Biochemist: The target is a VWFA domain-containing protein from Rhodococcus, possibly just one domain of it: MVEFNKFDVEAAKTLPFYLVFDVSYSMSDVIDAVNGCLSELKDAIGNMPLLADIARVSVISFADSAQVEIPMGDISLASEIYQGHSLLQVRGGTSFSAAFRELKSAIERDIADLKLEGERKVFRPTAFFITDGEPLDRDWQQAFSELTTIKQYPLLYPFGFGDANESTLAAITYPQNRENGKKPAQYFTVKAGASPGAAIEKIAKVVIQSVVSFTQSATEGAPAVQIDTRGTEDVVETHYLDEM

The starting binder is this nanobody: QVQLVETGGGLVQPGGSLRLSCTASGFSIKDHFMNWVRQAPGKGLEWLSGITADGDSKYYADSVKGRFTISRDNAKNTLYLQMNSLQPDDTAVYFCAKPKLVLEGFKVGMLPEIWGQGTQVTVSS

Modelled complex:
């Protein structure tokens, strides 16, 4: 591999990524692995200046309520992420409404701010939505509609493990419409028998692969590409919404 | 039949300038991030510079920042490296490359997916 030391960057492109983590009590067995995923992403971006220039990442947690844990920015500079720190901690409840409304609010604020940073071209945000359960709130569909009807709506990729229901995952995948010449919308599950820790590690690899792949596409004048699960297929299963 | 061919190397005195060219055949560079790398005698590859497909972003290693300028002419399918203020430790074989970002474990790297035979640059006092 050719190693980068440092370089001066005049980037004109920005790719916003949102990591939206379910931190309900059922996540207690994997929350340390989830915090490890953030450390891996921080290190991956920090060791590749091209990623640090183009990728902007925010972390949102949800349970009964949702909150921004890492504001949108260069996650390689996030002082909140360090070895031994439990940034994400479990909380009670599972409100998809809270997650979607917080994500909508964050997207609206963050995209406006990113466009002001030196007149950058800001690509459509991508959201990775990671959950092990069903929503406990019954009105999440309204919040989902509020999120998906804004101009800056995200490409939303759900990852479900444990008790997560495929019908629910499919329903929150966005956009659901196919466009000619584009890949179908995707959601992801964990195969039966995988340990929760293995599930999180493989999901983390998929997330990091996607940040790398989308960044490379941006440098080549193309928008985001399909999520690549290679090397994780023993644990992570890909589902396409165009299947009948 | 996919090929990158570098030209413009040679012998120069310290402080001198050279302009390297890299012409692609069998594919179009207009859709790709393109790099310059070099290999000094007895050393590994050193990444020097990169440029986005449309040319709106340019990247430089600290060792060459301010002295080297990358550019592209997509209509001529050609990549350029203007090298000024050359010093003896710039002596190397210079390659242009179409890179690929790769992930090994959780480490991100950049490999030359397509690269040429290189052109020798020698800076001698």

How does it sit, numbering each chain sequentially?

Structural biologist: The structures and binding outcomes are all predictions, with no measurements behind them. The binder's CDR3 lays L101, L103, F106 and V108 against target helices. Its F33 and Y59 meet target L50, while its D54 and D56 form salt bridges with target K13.

Biochemist: What does F106I do in CDR3?

Structural biologist: The candidate ranks about the same, so F106 stays. Phenylalanine lies against target E40, A204, K205 and I208, whereas isoleucine reaches E40 and D43. Elsewhere, binder L101 gains target L50, and binder D56 loses its salt bridge. These changes may offset one another.

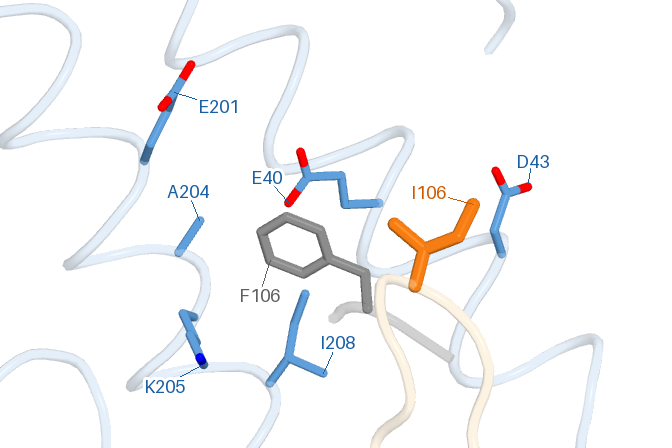
F106I, with the old side chain gray, the new one orange, and target E40, D43, E201, A204, K205 and I208 blue. In every panel, a dashed line is a polar contact in that particular model; the description keeps to bonds found in a majority of the models.

Biochemist: And F33R, in CDR1?

Structural biologist: It is predicted to weaken binding. The ring rests on target L50 and T219, and the arginine version cannot be placed reliably. A long, charged side chain may suit that partly nonpolar spot poorly.

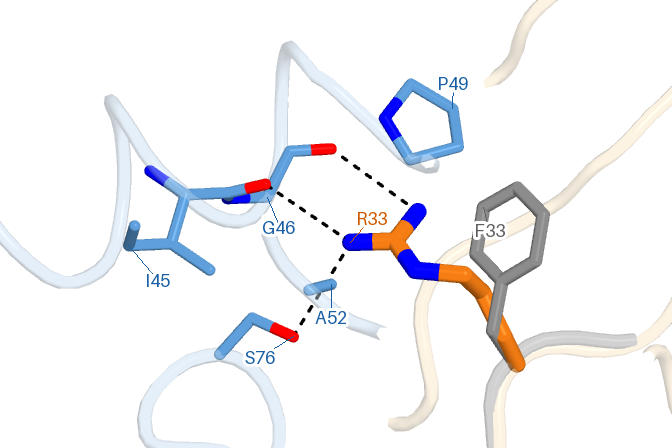
F33R, with the old binder laid onto the new pose, near target I45, G46, P49, A52 and S76.

Biochemist: What about D31S in CDR1 with D54I in CDR2?

Structural biologist: That candidate ranks lower, and its pose is uncertain. Binder D31 only grazes target E220, but D54 pairs with target K13. Losing that charge pair is a plausible cause, though neither swap is tested alone.

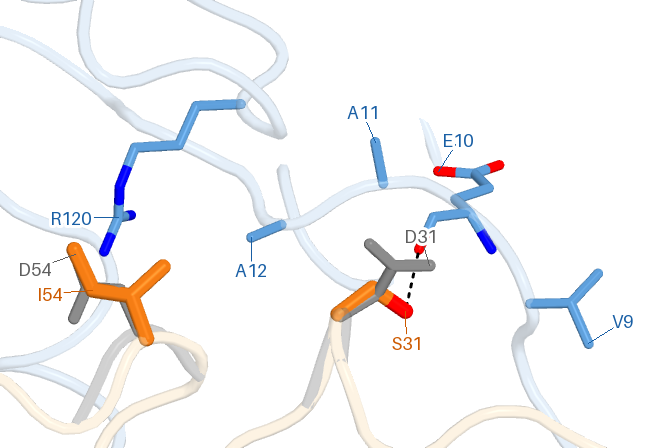
D31S and D54I, with the old binder overlaid on the new pose, near target V9, E10, A11, A12 and R120.

Biochemist: How do A53M in CDR2 and P112L in CDR3 fare together?

Structural biologist: Their predicted effect is negative, and no dependable pose emerges. Binder A53 makes a backbone hydrogen bond with target T219 and sits against E220; binder P112 has no consistent contact. Methionine might crowd the site, or losing proline might reshape CDR3.

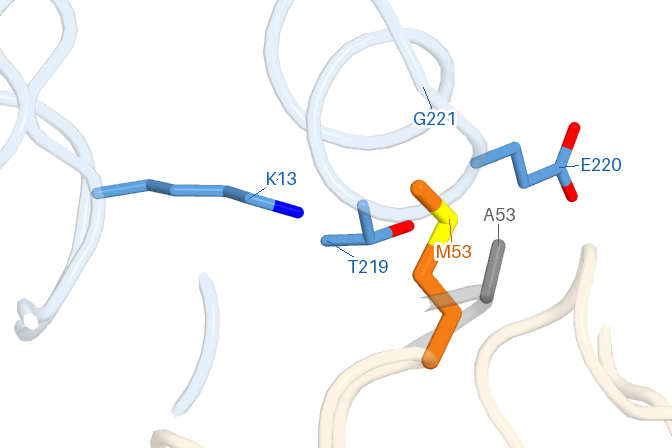
A53M beside target K13, T219, E220 and G221.

Biochemist: Back in CDR3, what does F106W give?

Structural biologist: It is predicted to bind more tightly and becomes the best design so far. Tryptophan meets the same target residues, E40, A204, K205 and I208. Its larger ring probably covers them more fully, including the nonpolar stems of the charged side chains.

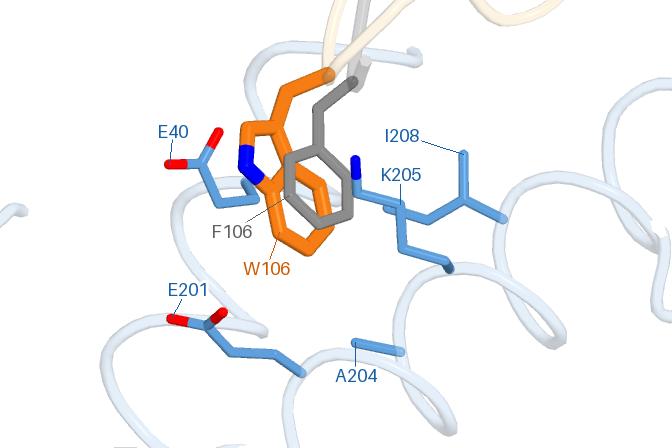
F106W among target E40, E201, A204, K205 and I208.

Biochemist: On that background, what about S57A in CDR2?

Structural biologist: The ranking hardly moves, so serine stays. Its hydrogen bond to the backbone of target A12 gives way to a faint contact with E10, suggesting that the bond contributes little.

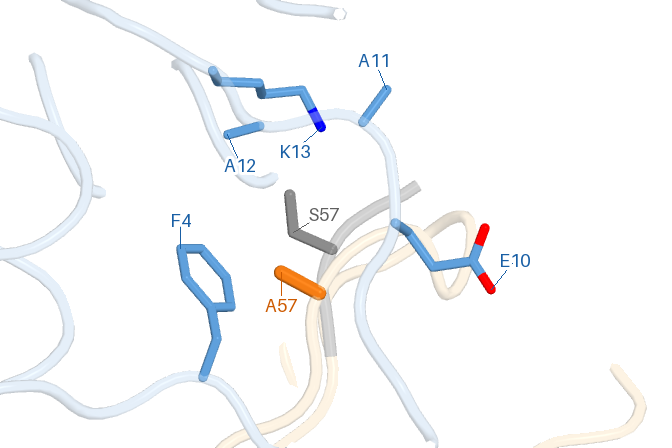
S57A with target F4, E10, A11, A12 and K13.

Biochemist: And A53T in CDR2 combined with L101Q in CDR3?

Structural biologist: The pair is expected to reduce affinity sharply, and the pose becomes unreliable. Binder A53 normally adjoins target T219 and E220. Binder L101 nestles against target M48, V212 and Q216, with a backbone hydrogen bond to Q216. Either swap could be responsible.

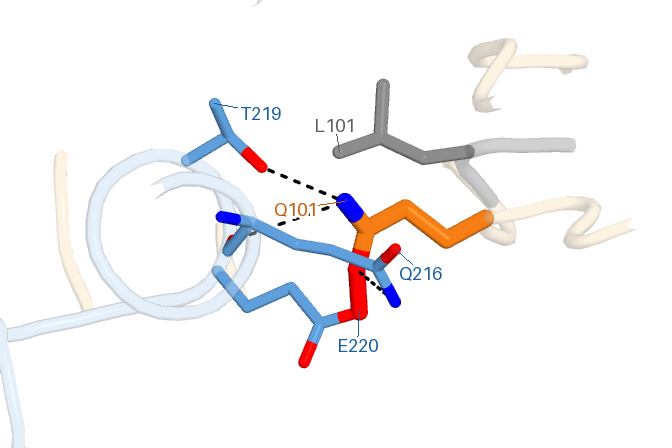
L101Q, with the old binder laid onto the new pose, near target Q216, T219 and E220.

Biochemist: What does L101Q do alone?

Structural biologist: It also ranks far lower than the best design so far, again without a trustworthy pose. This swap therefore suffices for a large loss, probably because a polar amide replaces leucine against the hydrophobic target residues M48 and V212.

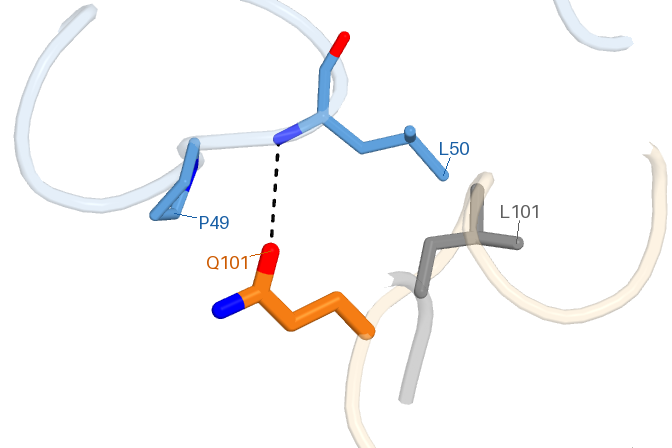
L101Q, with the old binder overlaid on the new pose, near target P49 and L50.

Biochemist: What about V102W, next door?

Structural biologist: Predicted binding is essentially unchanged, and valine stays. Valine contacts target M1, whereas tryptophan only brushes V212. The pose shifts and binder W47 meets target P49, perhaps compensating.

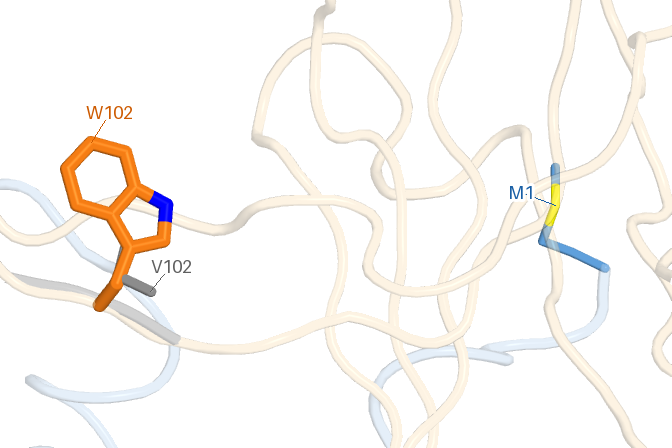
V102W with target M1.

Biochemist: And V108Y, further along CDR3?

Structural biologist: That candidate is predicted to bind far more weakly. Valine fits among target A44, M48, L51 and V212. Tyrosine yields no reliable placement, and is probably too bulky for that hydrophobic hollow.

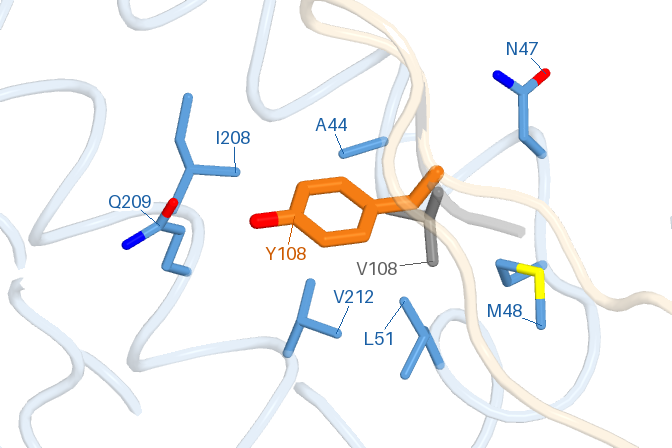
V108Y among target A44, N47, M48, L51, I208, Q209 and V212.

Biochemist: How does W106N compare?

Structural biologist: It ranks lower. The ring's packing against target E40, A204, K205 and I208 dwindles to glancing contacts with E40 and A44, and the pose shifts. Asparagine seems too small and polar to cover this patch.

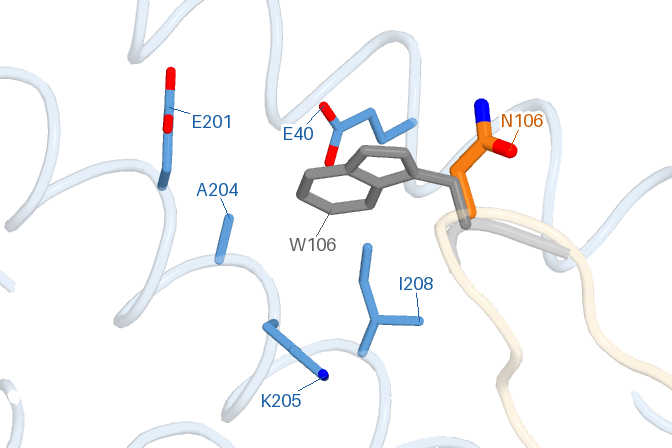
W106N with target E40, E201, A204, K205 and I208.

Biochemist: What happens with P99I, near the start of CDR3?

Structural biologist: It is expected to enhance affinity and is carried forward. Proline and isoleucine alike make a backbone hydrogen bond to target Q216, but binder F33 now gains one to target E220. The benefit may be indirect, with the loops settling differently once proline's constraint is gone.

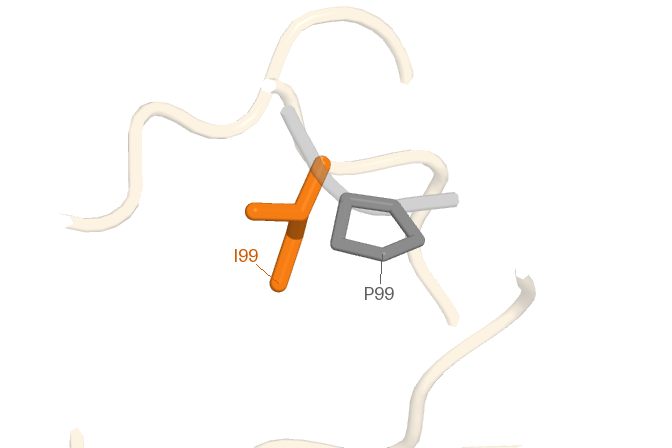
P99I, with no target residue close enough to be drawn.

Biochemist: And S57A together with K100Q in CDR3?

Structural biologist: The predicted effect is neutral, so neither is kept. Binder K100 sits near the similarly charged target R230, while glutamine instead hydrogen-bonds to target Q216. Binder S57 loses its hydrogen bond, here to the backbone of target A11, and binder F33 gains packing against target E220. Gains and losses may cancel.

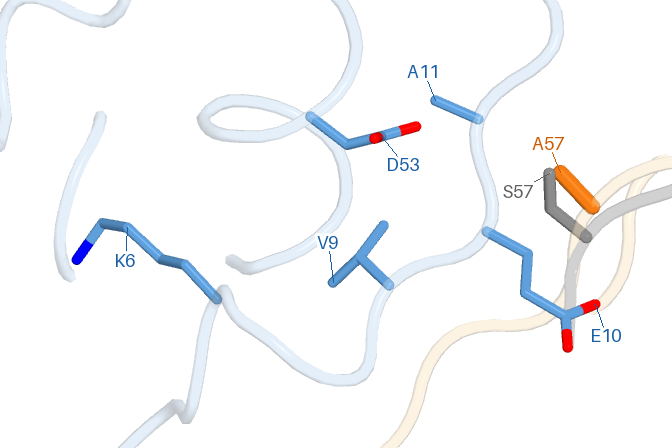
S57A with target K6, V9, E10, A11 and D53.

Biochemist: What does W106E do?

Structural biologist: It is predicted to weaken binding greatly, leaving no credible pose. Tryptophan now spans target E40, E201, A204, K205 and I208. Glutamate gives up that broad surface and is probably repelled by E40 and E201.

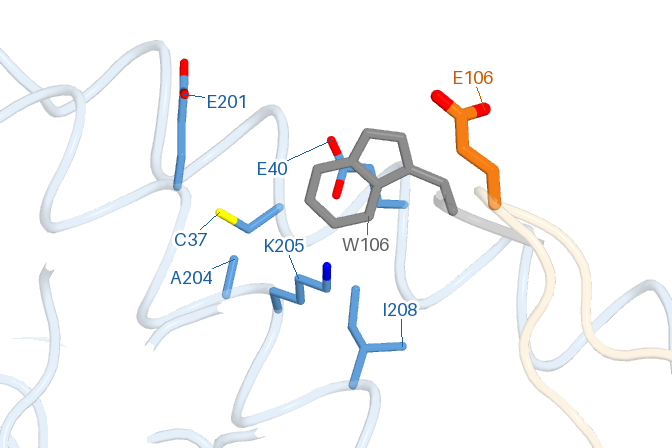
W106E among target C37, E40, E201, A204, K205 and I208.

Biochemist: What about H32Y with F33N, in CDR1?

Structural biologist: This candidate ranks higher and becomes the best design so far. Binder position 32 only skims target E220 either way. N33 gives up the ring's contact with target L50, but hydrogen-bonds to T219 and lies against E220, keeping the backbone bond there. Binder Y59 also gains target P49. A compact polar residue may suit this spot, though neither swap can be credited alone.

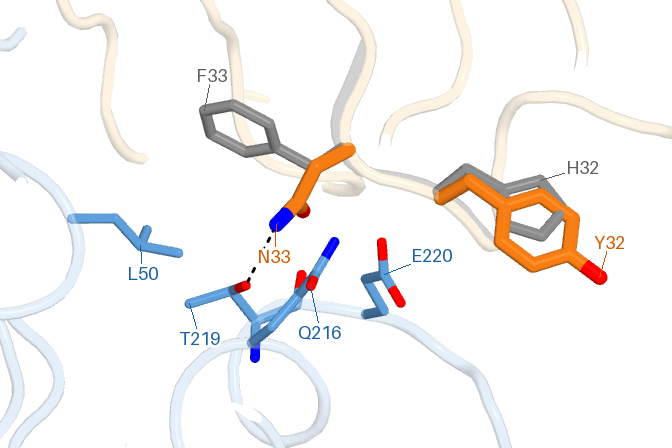
F33N and H32Y with target L50, Q216, T219 and E220.

Biochemist: And D56G, in CDR2?

Structural biologist: It ranks level, so aspartate stays. By now binder D56 has only marginal contact with target A11 and K13, and glycine just grazes V9, so there is apparently little to lose.

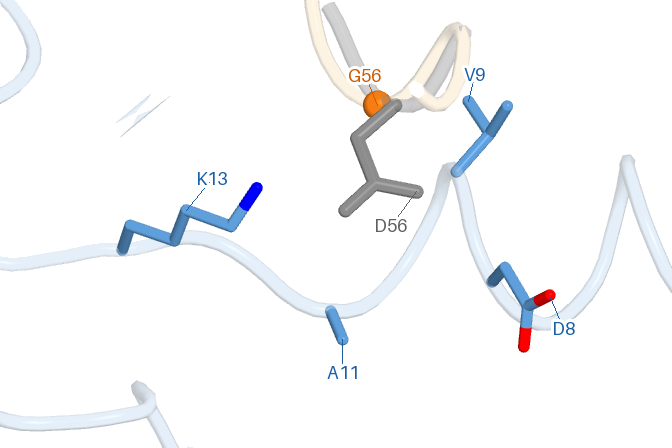
D56G with target D8, V9, A11 and K13.

Biochemist: Which design comes out best overall?

Structural biologist: The one carrying H32Y, F33N, P99I and F106W, which ranks far higher than the start and has a confidently predicted interface: QVQLVETGGGLVQPGGSLRLSCTASGFSIKDYNMNWVRQAPGKGLEWLSGITADGDSKYYADSVKGRFTISRDNAKNTLYLQMNSLQPDDTAVYFCAKIKLVLEGWKVGMLPEIWGQGTQVTVSS

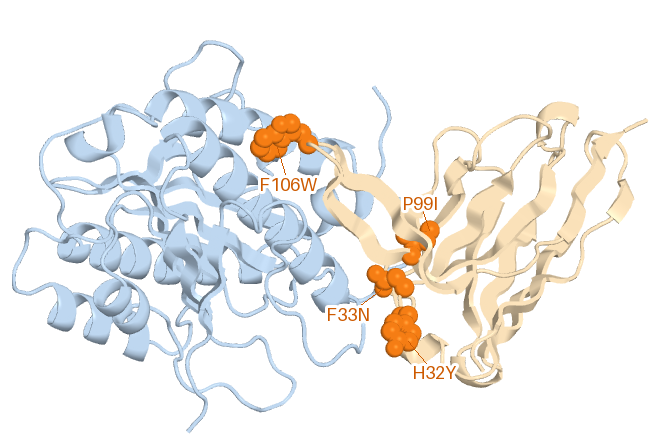
The whole final complex, with the target pale blue, the binder pale orange, and side chains that differ from the start as orange spheres.

Biochemist: So what does this target want from a binder?

Structural biologist: The predictions favor a hydrophobic CDR3 face against its helices. That means a broad aromatic at binder position 106, between target E40 and I208, a small nonpolar residue at 108, and leucine at 101 beside target M48. Binder L103 and M110 extend that face.

Around it, they favor polar partners: binder N33 with target T219 and E220, binder D54 with target K13, and binder Y59 with target D53. Isoleucine is preferred over proline at binder position 99, while 56, 57 and 102 tolerate the swaps tried. They argue against glutamine at 101, a bulky ring at 108, arginine at 33, and a small polar or, especially, an acidic residue at 106.